User: A protein surface that mixes greasy, polar and charged side chains poses a chemical problem: a binder has to cover it while making up for the water it displaces. My target is such a protein, a bacterial metalloregulator of the ArsR/SmtB transcription factor family, and my binder is a 79-residue minibinder.

Target sequence: MCMTTQLVEPERLSVAVATLKLLADETRLQILWALVHGEHSVGDLAAHVGVQPANVSQHLAKLRLGRLVRTRRDGNHVFYAAENVHVRRLVEQALFHAGHVHQGLPDHDDATEQRRVKATRGE

Starting binder: SLAELLRELARQGAPDSTLKKVIKAMKKEGGYNFSDDDVNLVWAMAMGQGSTEAAVEYLVKEIAKVAAKHKKNLKLNNQ

The predicted pose of the binder on its target:
């Protein structure tokens, strides 16, 4: 029941830093972003990201060993997905934050304007 | 095999630097382009398993799975 704020355990901190470093690659982020939205094969990811399947496979190997992605087998096909909800949130928040920075000047009222007045047209 | 060497060195209490060198050699045999920095990152993730022996066992098993999937991916996309 100690309420003091303590430092993060060294091993846990090392895992967190390694996780962030594995995210620090533009190709791996593109792969992870696709995997947040659904399961994909190496071929799907290669076509989406615009790199060769061998390159994607090597990035996926790093992500798998870093426990950022998981695999599911369906017959002769292997599908990849984000490992868990925490990885999904991490990737989403990094890219959402980058979106705010990329817009540059504070257009603080953009949220008001797209507040769903006519956001989605079913038809 | 390099996996057996890695396990034995971990049992003998070899330093992390020695274990990482064997892991680098395993990636060479698997046809991966893992950099030295990639090995360091993956090792840090594996040490989250709690002990050096647990980390090594995790990596040996996962490297084998990843290598098998990589070979399958290359065959499926062999022009």

How should I judge swaps in the binder?

Model: Compare each mutant with the parent sequence, meaning the best design so far. The structures and outcomes all come from computer models, and none has been checked by experiment.

User: The starting binder has no reliable placement on the target, so its loop residue Asn33 and its helix 4 residue His70 have no assignable contacts. Does binding get worse or better with Asn33 to Asp plus His70 to Lys?

Model: Most likely neither. Predicted binding is about the same, and the mutant cannot be placed reliably either, so it says little about these positions. The parent sequence stays.

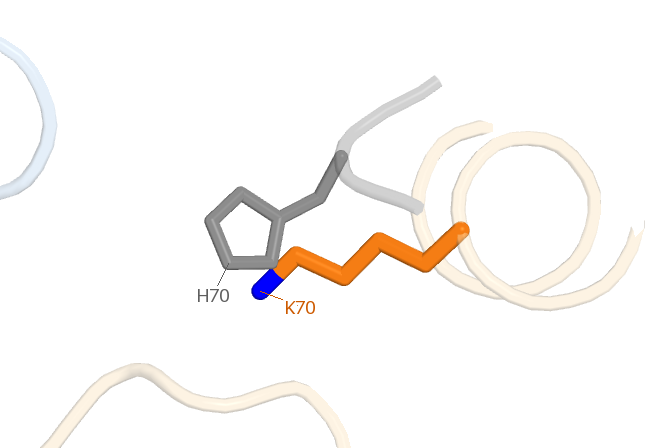
His70 to Lys, with the old binder laid onto the new pose, the old side chain gray and the new one orange; target residues, blue in close-ups, are too distant to be drawn here. Here and below, any dashes link polar atoms that lie close in one sampled model; the text goes by what most predictions agree on, which may be fewer bonds.

User: Tyr32, in the same binder loop, also has no assignable contacts. Would Tyr32 to Leu make the binder better?

Model: Probably, yes, and by a large predicted margin. The binder now takes a defined position, yet Leu32 only grazes target Gln58 and Ala61, too little to explain the gain. Perhaps the bulkier tyrosine keeps the loop from settling against the target. Leu32 joins the parent sequence.

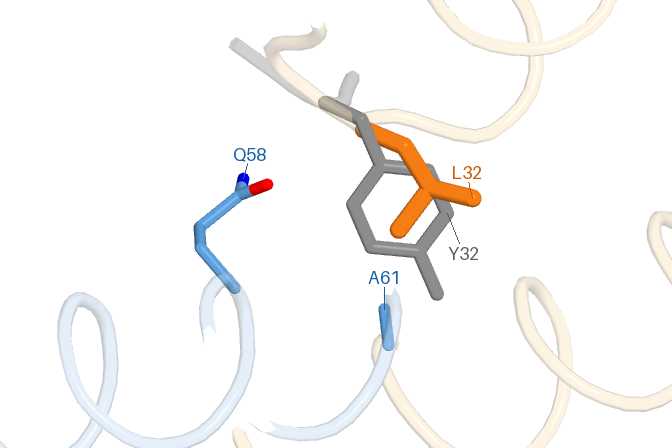
Tyr32 to Leu, with target Gln58 and Ala61.

User: In binder helix 4, Lys69 rests against target Thr71 and Val78, while Asn73 touches target Val42 and hydrogen-bonds to target Ser57 and Tyr80. I claim that Lys69 to Ala plus Asn73 to Asp leaves binding about equal. True or false?

Model: True, as modelled. Ala69 keeps the Val78 contact, and Asp73, shaped much like asparagine, keeps both hydrogen bonds, which may explain the tolerance. Neither swap is carried forward.

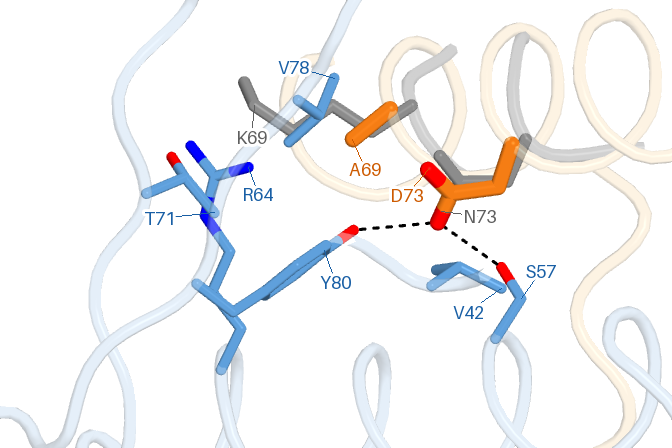
Lys69 to Ala and Asn73 to Asp, with target Val42, Ser57, Thr71, Val78 and Tyr80.

User: Binder Ala68 has no lasting target contact, and Lys69 still lies against target Thr71 and Val78. Does Ala68 to Glu plus Lys69 to Asp retain, exceed or fall short of the parent's binding?

Model: It is predicted to exceed it. Both new carboxylates form salt bridges with target Arg73, and Asp69 still touches Val78. Binder Lys72, Asn73 and Leu76 gain contacts too. Placing acids beside an arginine, and removing a lysine, plausibly improves the charge match, though neither swap can be credited alone. Both enter the parent sequence.

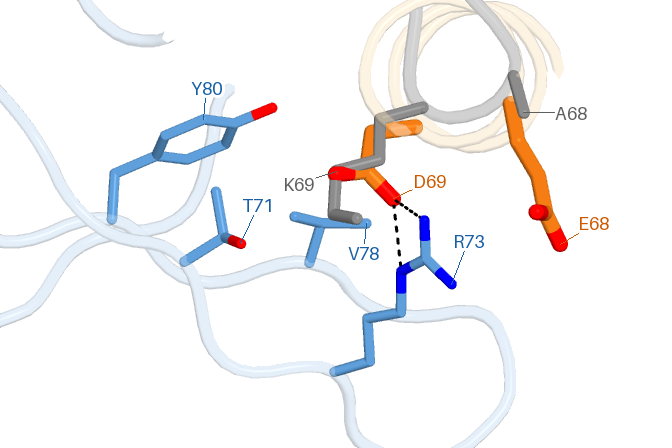
Ala68 to Glu and Lys69 to Asp, with target Thr71, Arg73, Val78 and Tyr80.

User: Binder Leu32 brushes target Gln58 and Ala61, and binder Asn77, late in helix 4, sits against target Pro53. Is binding worse or better with Leu32 to Val plus Asn77 to Leu?

Model: Worse, the prediction says. Val32 meets Ala61 and Leu77 still meets Pro53, so the contacts do not explain the loss, and either swap could be responsible.

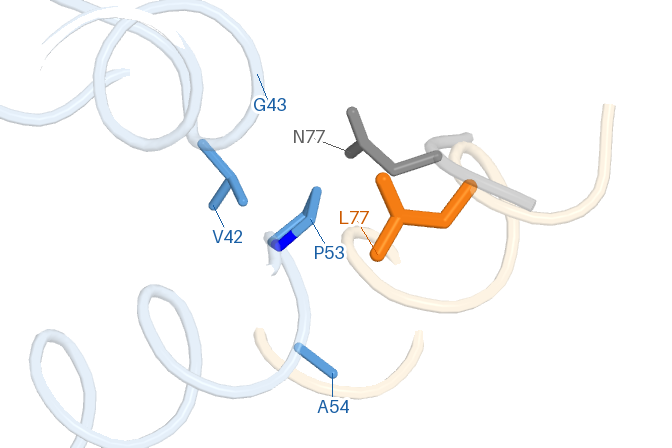
Asn77 to Leu, with target Val42, Gly43, Pro53 and Ala54.

User: Binder Asp69 pairs with target Arg73 and touches target Val78. Would Asp69 to Pro improve the binder?

Model: Probably not; it looks far worse in the model. Pro69 only skims target Ser57, the salt bridge disappears, and binder Lys72 loses its hold on target Gly75, Asn76 and Val78. Proline lacks both the charge and a backbone amide hydrogen, so it probably distorts helix 4 as well.

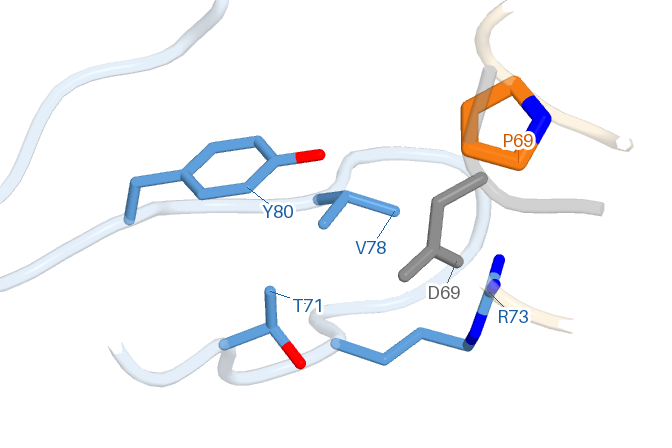
Asp69 to Pro, with target Thr71, Arg73, Val78 and Tyr80.

User: Binder Lys72 hydrogen-bonds to the backbone of target Gly75, lies against target Asn76 and Val78, and sits near the like charge of target Arg73. True or false: Lys72 to Leu binds about as well as the parent?

Model: True, the two are predicted to be about equal. Leu72 gives up the hydrogen bond but lies against all of Arg73, Asn76 and Val78. Relief of charge repulsion may offset the lost bond. The parent keeps Lys72.

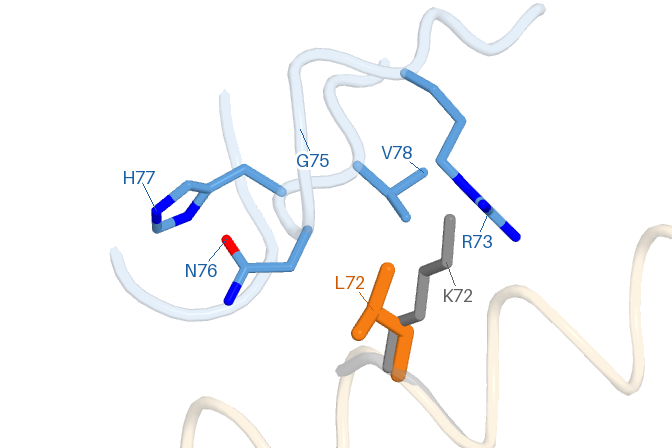
Lys72 to Leu, with target Arg73, Gly75, Asn76, His77 and Val78.

User: Val66, in binder helix 4, nestles among target Ala61, Arg64 and Leu65, while Asp69 bridges to target Arg73. Does Val66 to Leu plus Asp69 to Ser match, exceed or fall short of the parent?

Model: Its computed binding falls far short. Leu66 keeps the same neighbours, but Ser69 makes no salt bridge and hardly reaches target Ser57 and Val78. Binder Lys72 again loses its contacts with target Gly75, Asn76 and Val78. The missing charge is a plausible cause, though this pair alone cannot apportion the loss.

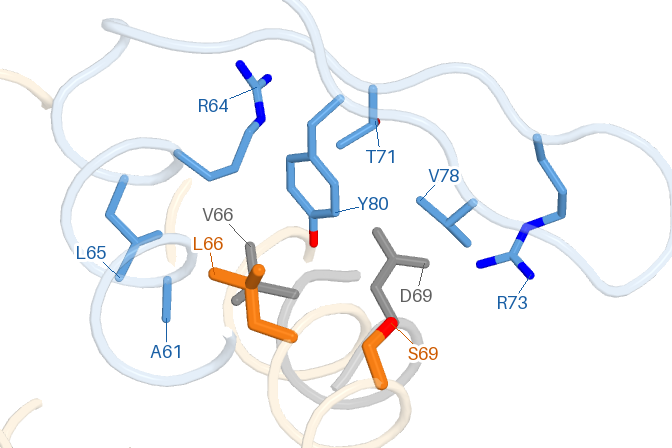
Val66 to Leu and Asp69 to Ser, with target Ala61, Arg64, Leu65, Arg73 and Val78.

User: Take Val66 to Leu alone, at that same patch of target Ala61, Arg64 and Leu65. Worse or better?

Model: Worse, most likely, though the predicted drop is smaller, which suggests that Ser69 adds damage in the double mutant. Leu66 touches the same residues, but binder His70 no longer presses against target Ser57. The longer side chain may nudge the helix out of a close fit.

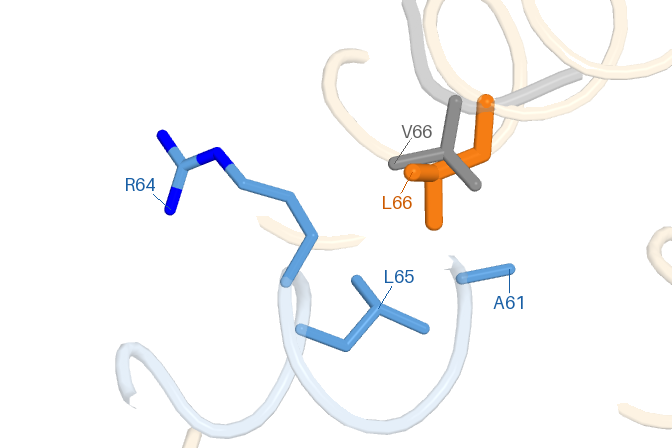
Val66 to Leu, with target Ala61, Arg64 and Leu65.

User: Gln49, in binder helix 3, grazes target Arg67, and binder Lys72 contacts target Gly75, Asn76 and Val78. Would Gln49 to Asp plus Lys72 to Trp help?

Model: Probably not; predicted binding looks unchanged. Asp49 remains at the fringe of Arg67, Trp72 touches only Asn76, and binder Tyr58 gains a hydrogen bond to Arg67. Together with the leucine result, this suggests that position 72 is permissive. Neither swap is kept.

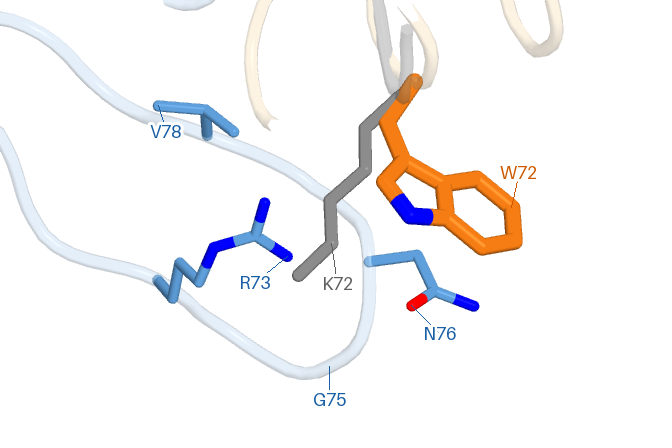
Lys72 to Trp, with target Arg73, Gly75, Asn76 and Val78.

User: Binder Asn73 lies against target Val42 and Ser57 and hydrogen-bonds to target Ser57 and Tyr80. My claim is that Asn73 to Leu leaves binding about equal. True or false?

Model: False; the mutant is expected to bind worse. Leu73 fits against target Val42, Pro53 and Ser57, but its side chain cannot make either hydrogen bond, and contacts shift elsewhere along helix 4. Covering two hydroxyl groups without offering them a partner is the likely cost.

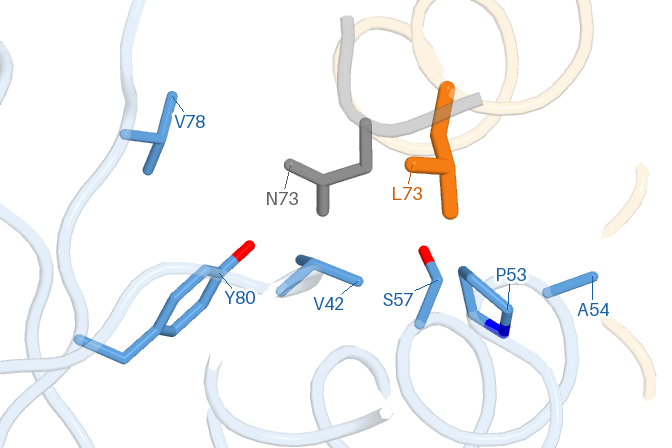
Asn73 to Leu, with target Val42, Pro53, Ser57 and Tyr80.

User: Leu41, in binder helix 3, leans on target Ala18, Lys21 and Leu22. Does Leu41 to Val retain, exceed or fall short of the parent's binding?

Model: It retains it, by the prediction. Val41 reaches the same residues, and binder Met45 adds a contact with target Thr19. A smaller hydrophobic side chain seems sufficient here, but the parent keeps leucine.

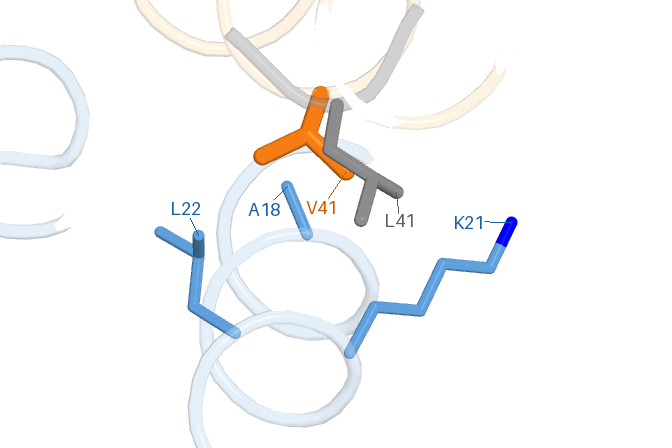
Leu41 to Val, with target Ala18, Lys21 and Leu22.

User: Leu76, near the end of binder helix 4, touches target Asn76 and His77. Does binding get worse or better with Leu76 to Lys?

Model: Most likely neither, according to the model. Lys76 has no stable target contact, and binder Asn77 leaves target Pro53. However, binder Asn78 now hydrogen-bonds to target His77 and the backbone of target Asn76, so the tail may compensate by rearranging. The swap is not retained.

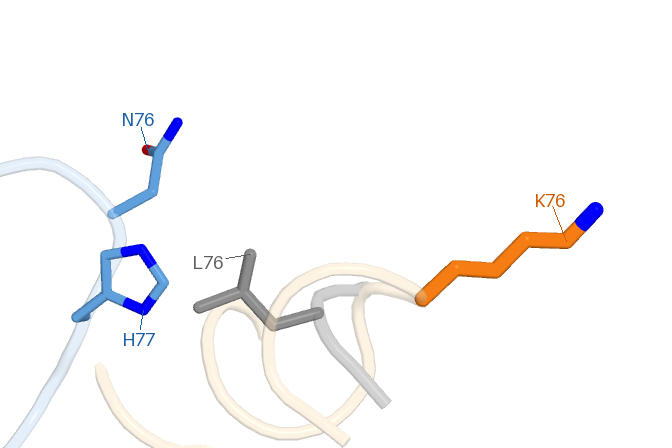
Leu76 to Lys, with target Asn76 and His77.

User: Binder Asn73 bonds to target Ser57 and Tyr80, and binder Asn77 rests on target Pro53. Would Asn73 to Ser plus Asn77 to Lys make the binder better?

Model: Probably not; modelled binding is worse. Ser73 keeps the bond to Ser57 but loses Tyr80, Lys77 finds no steady partner, and binder Lys72 and Leu76 slip off target Asn76. Serine may be too short to span both hydroxyls, although the lysine could also contribute.

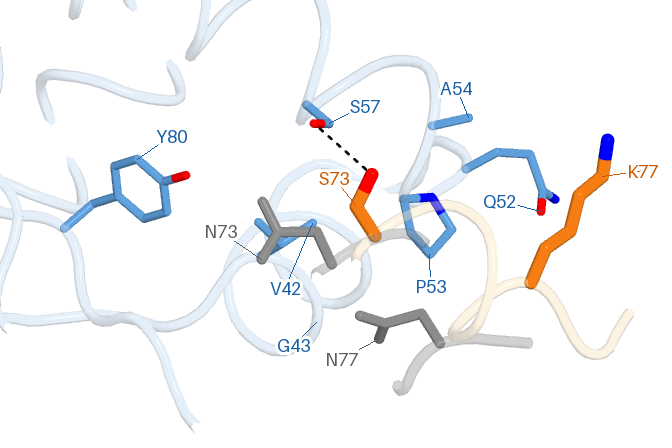
Asn73 to Ser and Asn77 to Lys, with target Val42, Pro53, Ser57 and Tyr80.

User: In binder helix 4, Lys65 hydrogen-bonds through its backbone to target Arg73, and His70 both touches and hydrogen-bonds to target Ser57 and Gln58. True or false: Lys65 to Asp plus His70 to Asn binds about like the parent?

Model: False; its predicted binding is weaker. Asp65 scarcely contacts Arg73, and Asn70 keeps only the hydrogen bond to Ser57. Losing the histidine ring may matter, and an acid near an arginine evidently need not form a salt bridge. The two effects cannot be separated here.

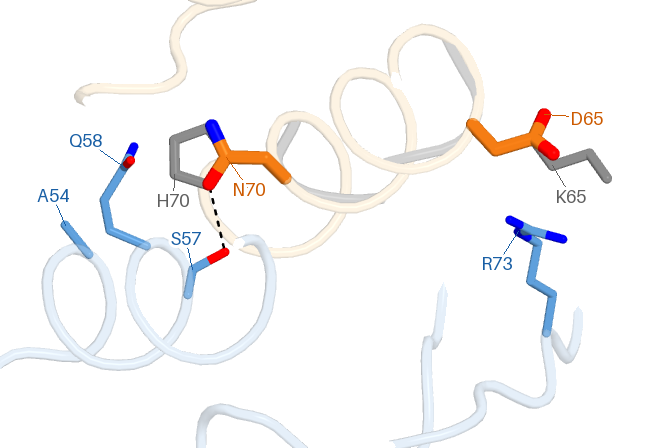
Lys65 to Asp and His70 to Asn, with target Ala54, Ser57, Gln58 and Arg73.

User: Met45, in binder helix 3, reaches target Val15, Ala18 and Gly66, while His70 engages target Ser57 and Gln58. Does Met45 to Val plus His70 to Lys equal, exceed or fall short of the parent?

Model: It falls short in the prediction. Val45 touches target Gly66 and Arg67 but misses Val15 and Ala18. Lys70 merely rests against Ser57, and binder Asn73 loses its bond to that serine. Shorter reach at position 45, a disrupted polar network, or both could be responsible.

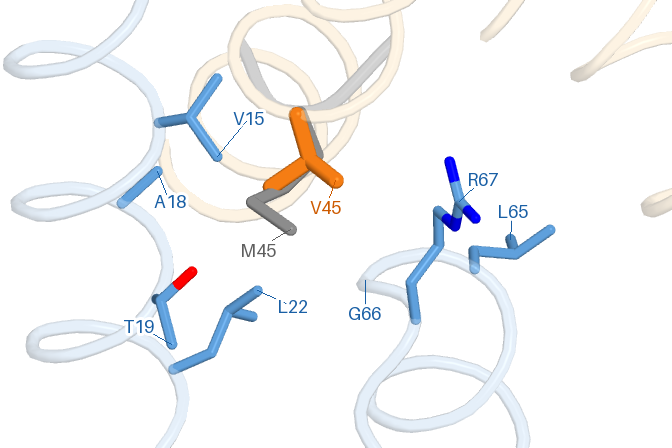
Met45 to Val, with target Val15, Ala18, Gly66 and Arg67.

User: Binder Leu41 covers target Ala18, Lys21 and Leu22, and His70 bonds to target Ser57 and Gln58. Is binding worse or better with Leu41 to Glu plus His70 to Phe?

Model: Worse, as computed. Glu41 keeps its neighbours and adds a salt bridge to Lys21. Phe70 lies against Ser57 and Gln58 without hydrogen bonds, and binder Asn73 again loses Ser57. A ring alone may not replace histidine, though a charge beside target Leu22 could also be costly.

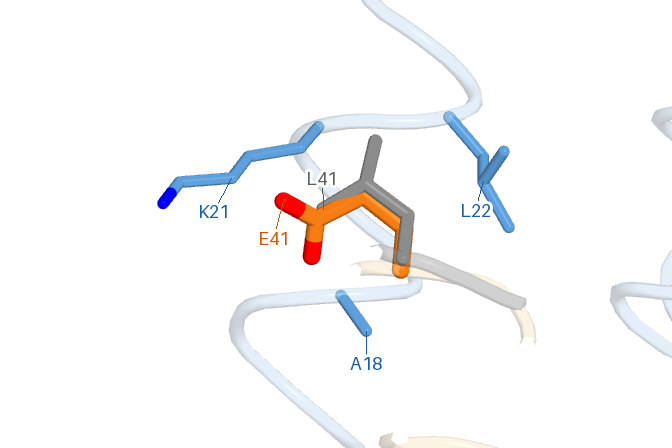
Leu41 to Glu, with target Ala18, Lys21 and Leu22.

User: Which design ranks highest overall?

Model: The one carrying Tyr32 to Leu, Ala68 to Glu and Lys69 to Asp. It is predicted to bind far better than the start, with a confidently modelled interface.

Its sequence: SLAELLRELARQGAPDSTLKKVIKAMKKEGGLNFSDDDVNLVWAMAMGQGSTEAAVEYLVKEIAKVAEDHKKNLKLNNQ

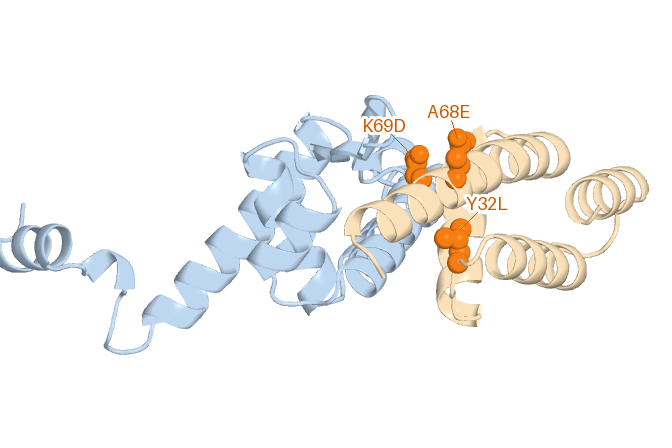
The whole final complex, with the target pale blue, the binder pale orange and side chains that differ from the start as orange spheres.

User: What does this target want from a binder?

Model: The predictions favor an interface carried largely by binder helix 4. They favor acids at positions 68 and 69 facing target Arg73, with the clearest evidence for Asp69, and a compact valine at 66 against target Ala61, Arg64 and Leu65. Binder position 73 suits asparagine, or apparently aspartate, bonding to both target Ser57 and Tyr80. Binder His70 seems well matched to target Ser57 and Gln58, although it is only ever changed alongside another residue.

Elsewhere in the binder, they strongly favor leucine over tyrosine at loop position 32. Leucine or valine at 41, together with Met45, covers the hydrophobic patch around target Ala18. Binder Phe34, Val42 and Ile63 surround target Leu65, and binder Asp38 and Glu62 pair with target Lys62 and Arg64, though no swap probes these. Binder positions 49, 72 and 76 look tolerant.

The models argue against proline or serine at binder position 69, the extra bulk of leucine at 66, and side chains that give up the hydrogen bonds at 73 and probably at 70.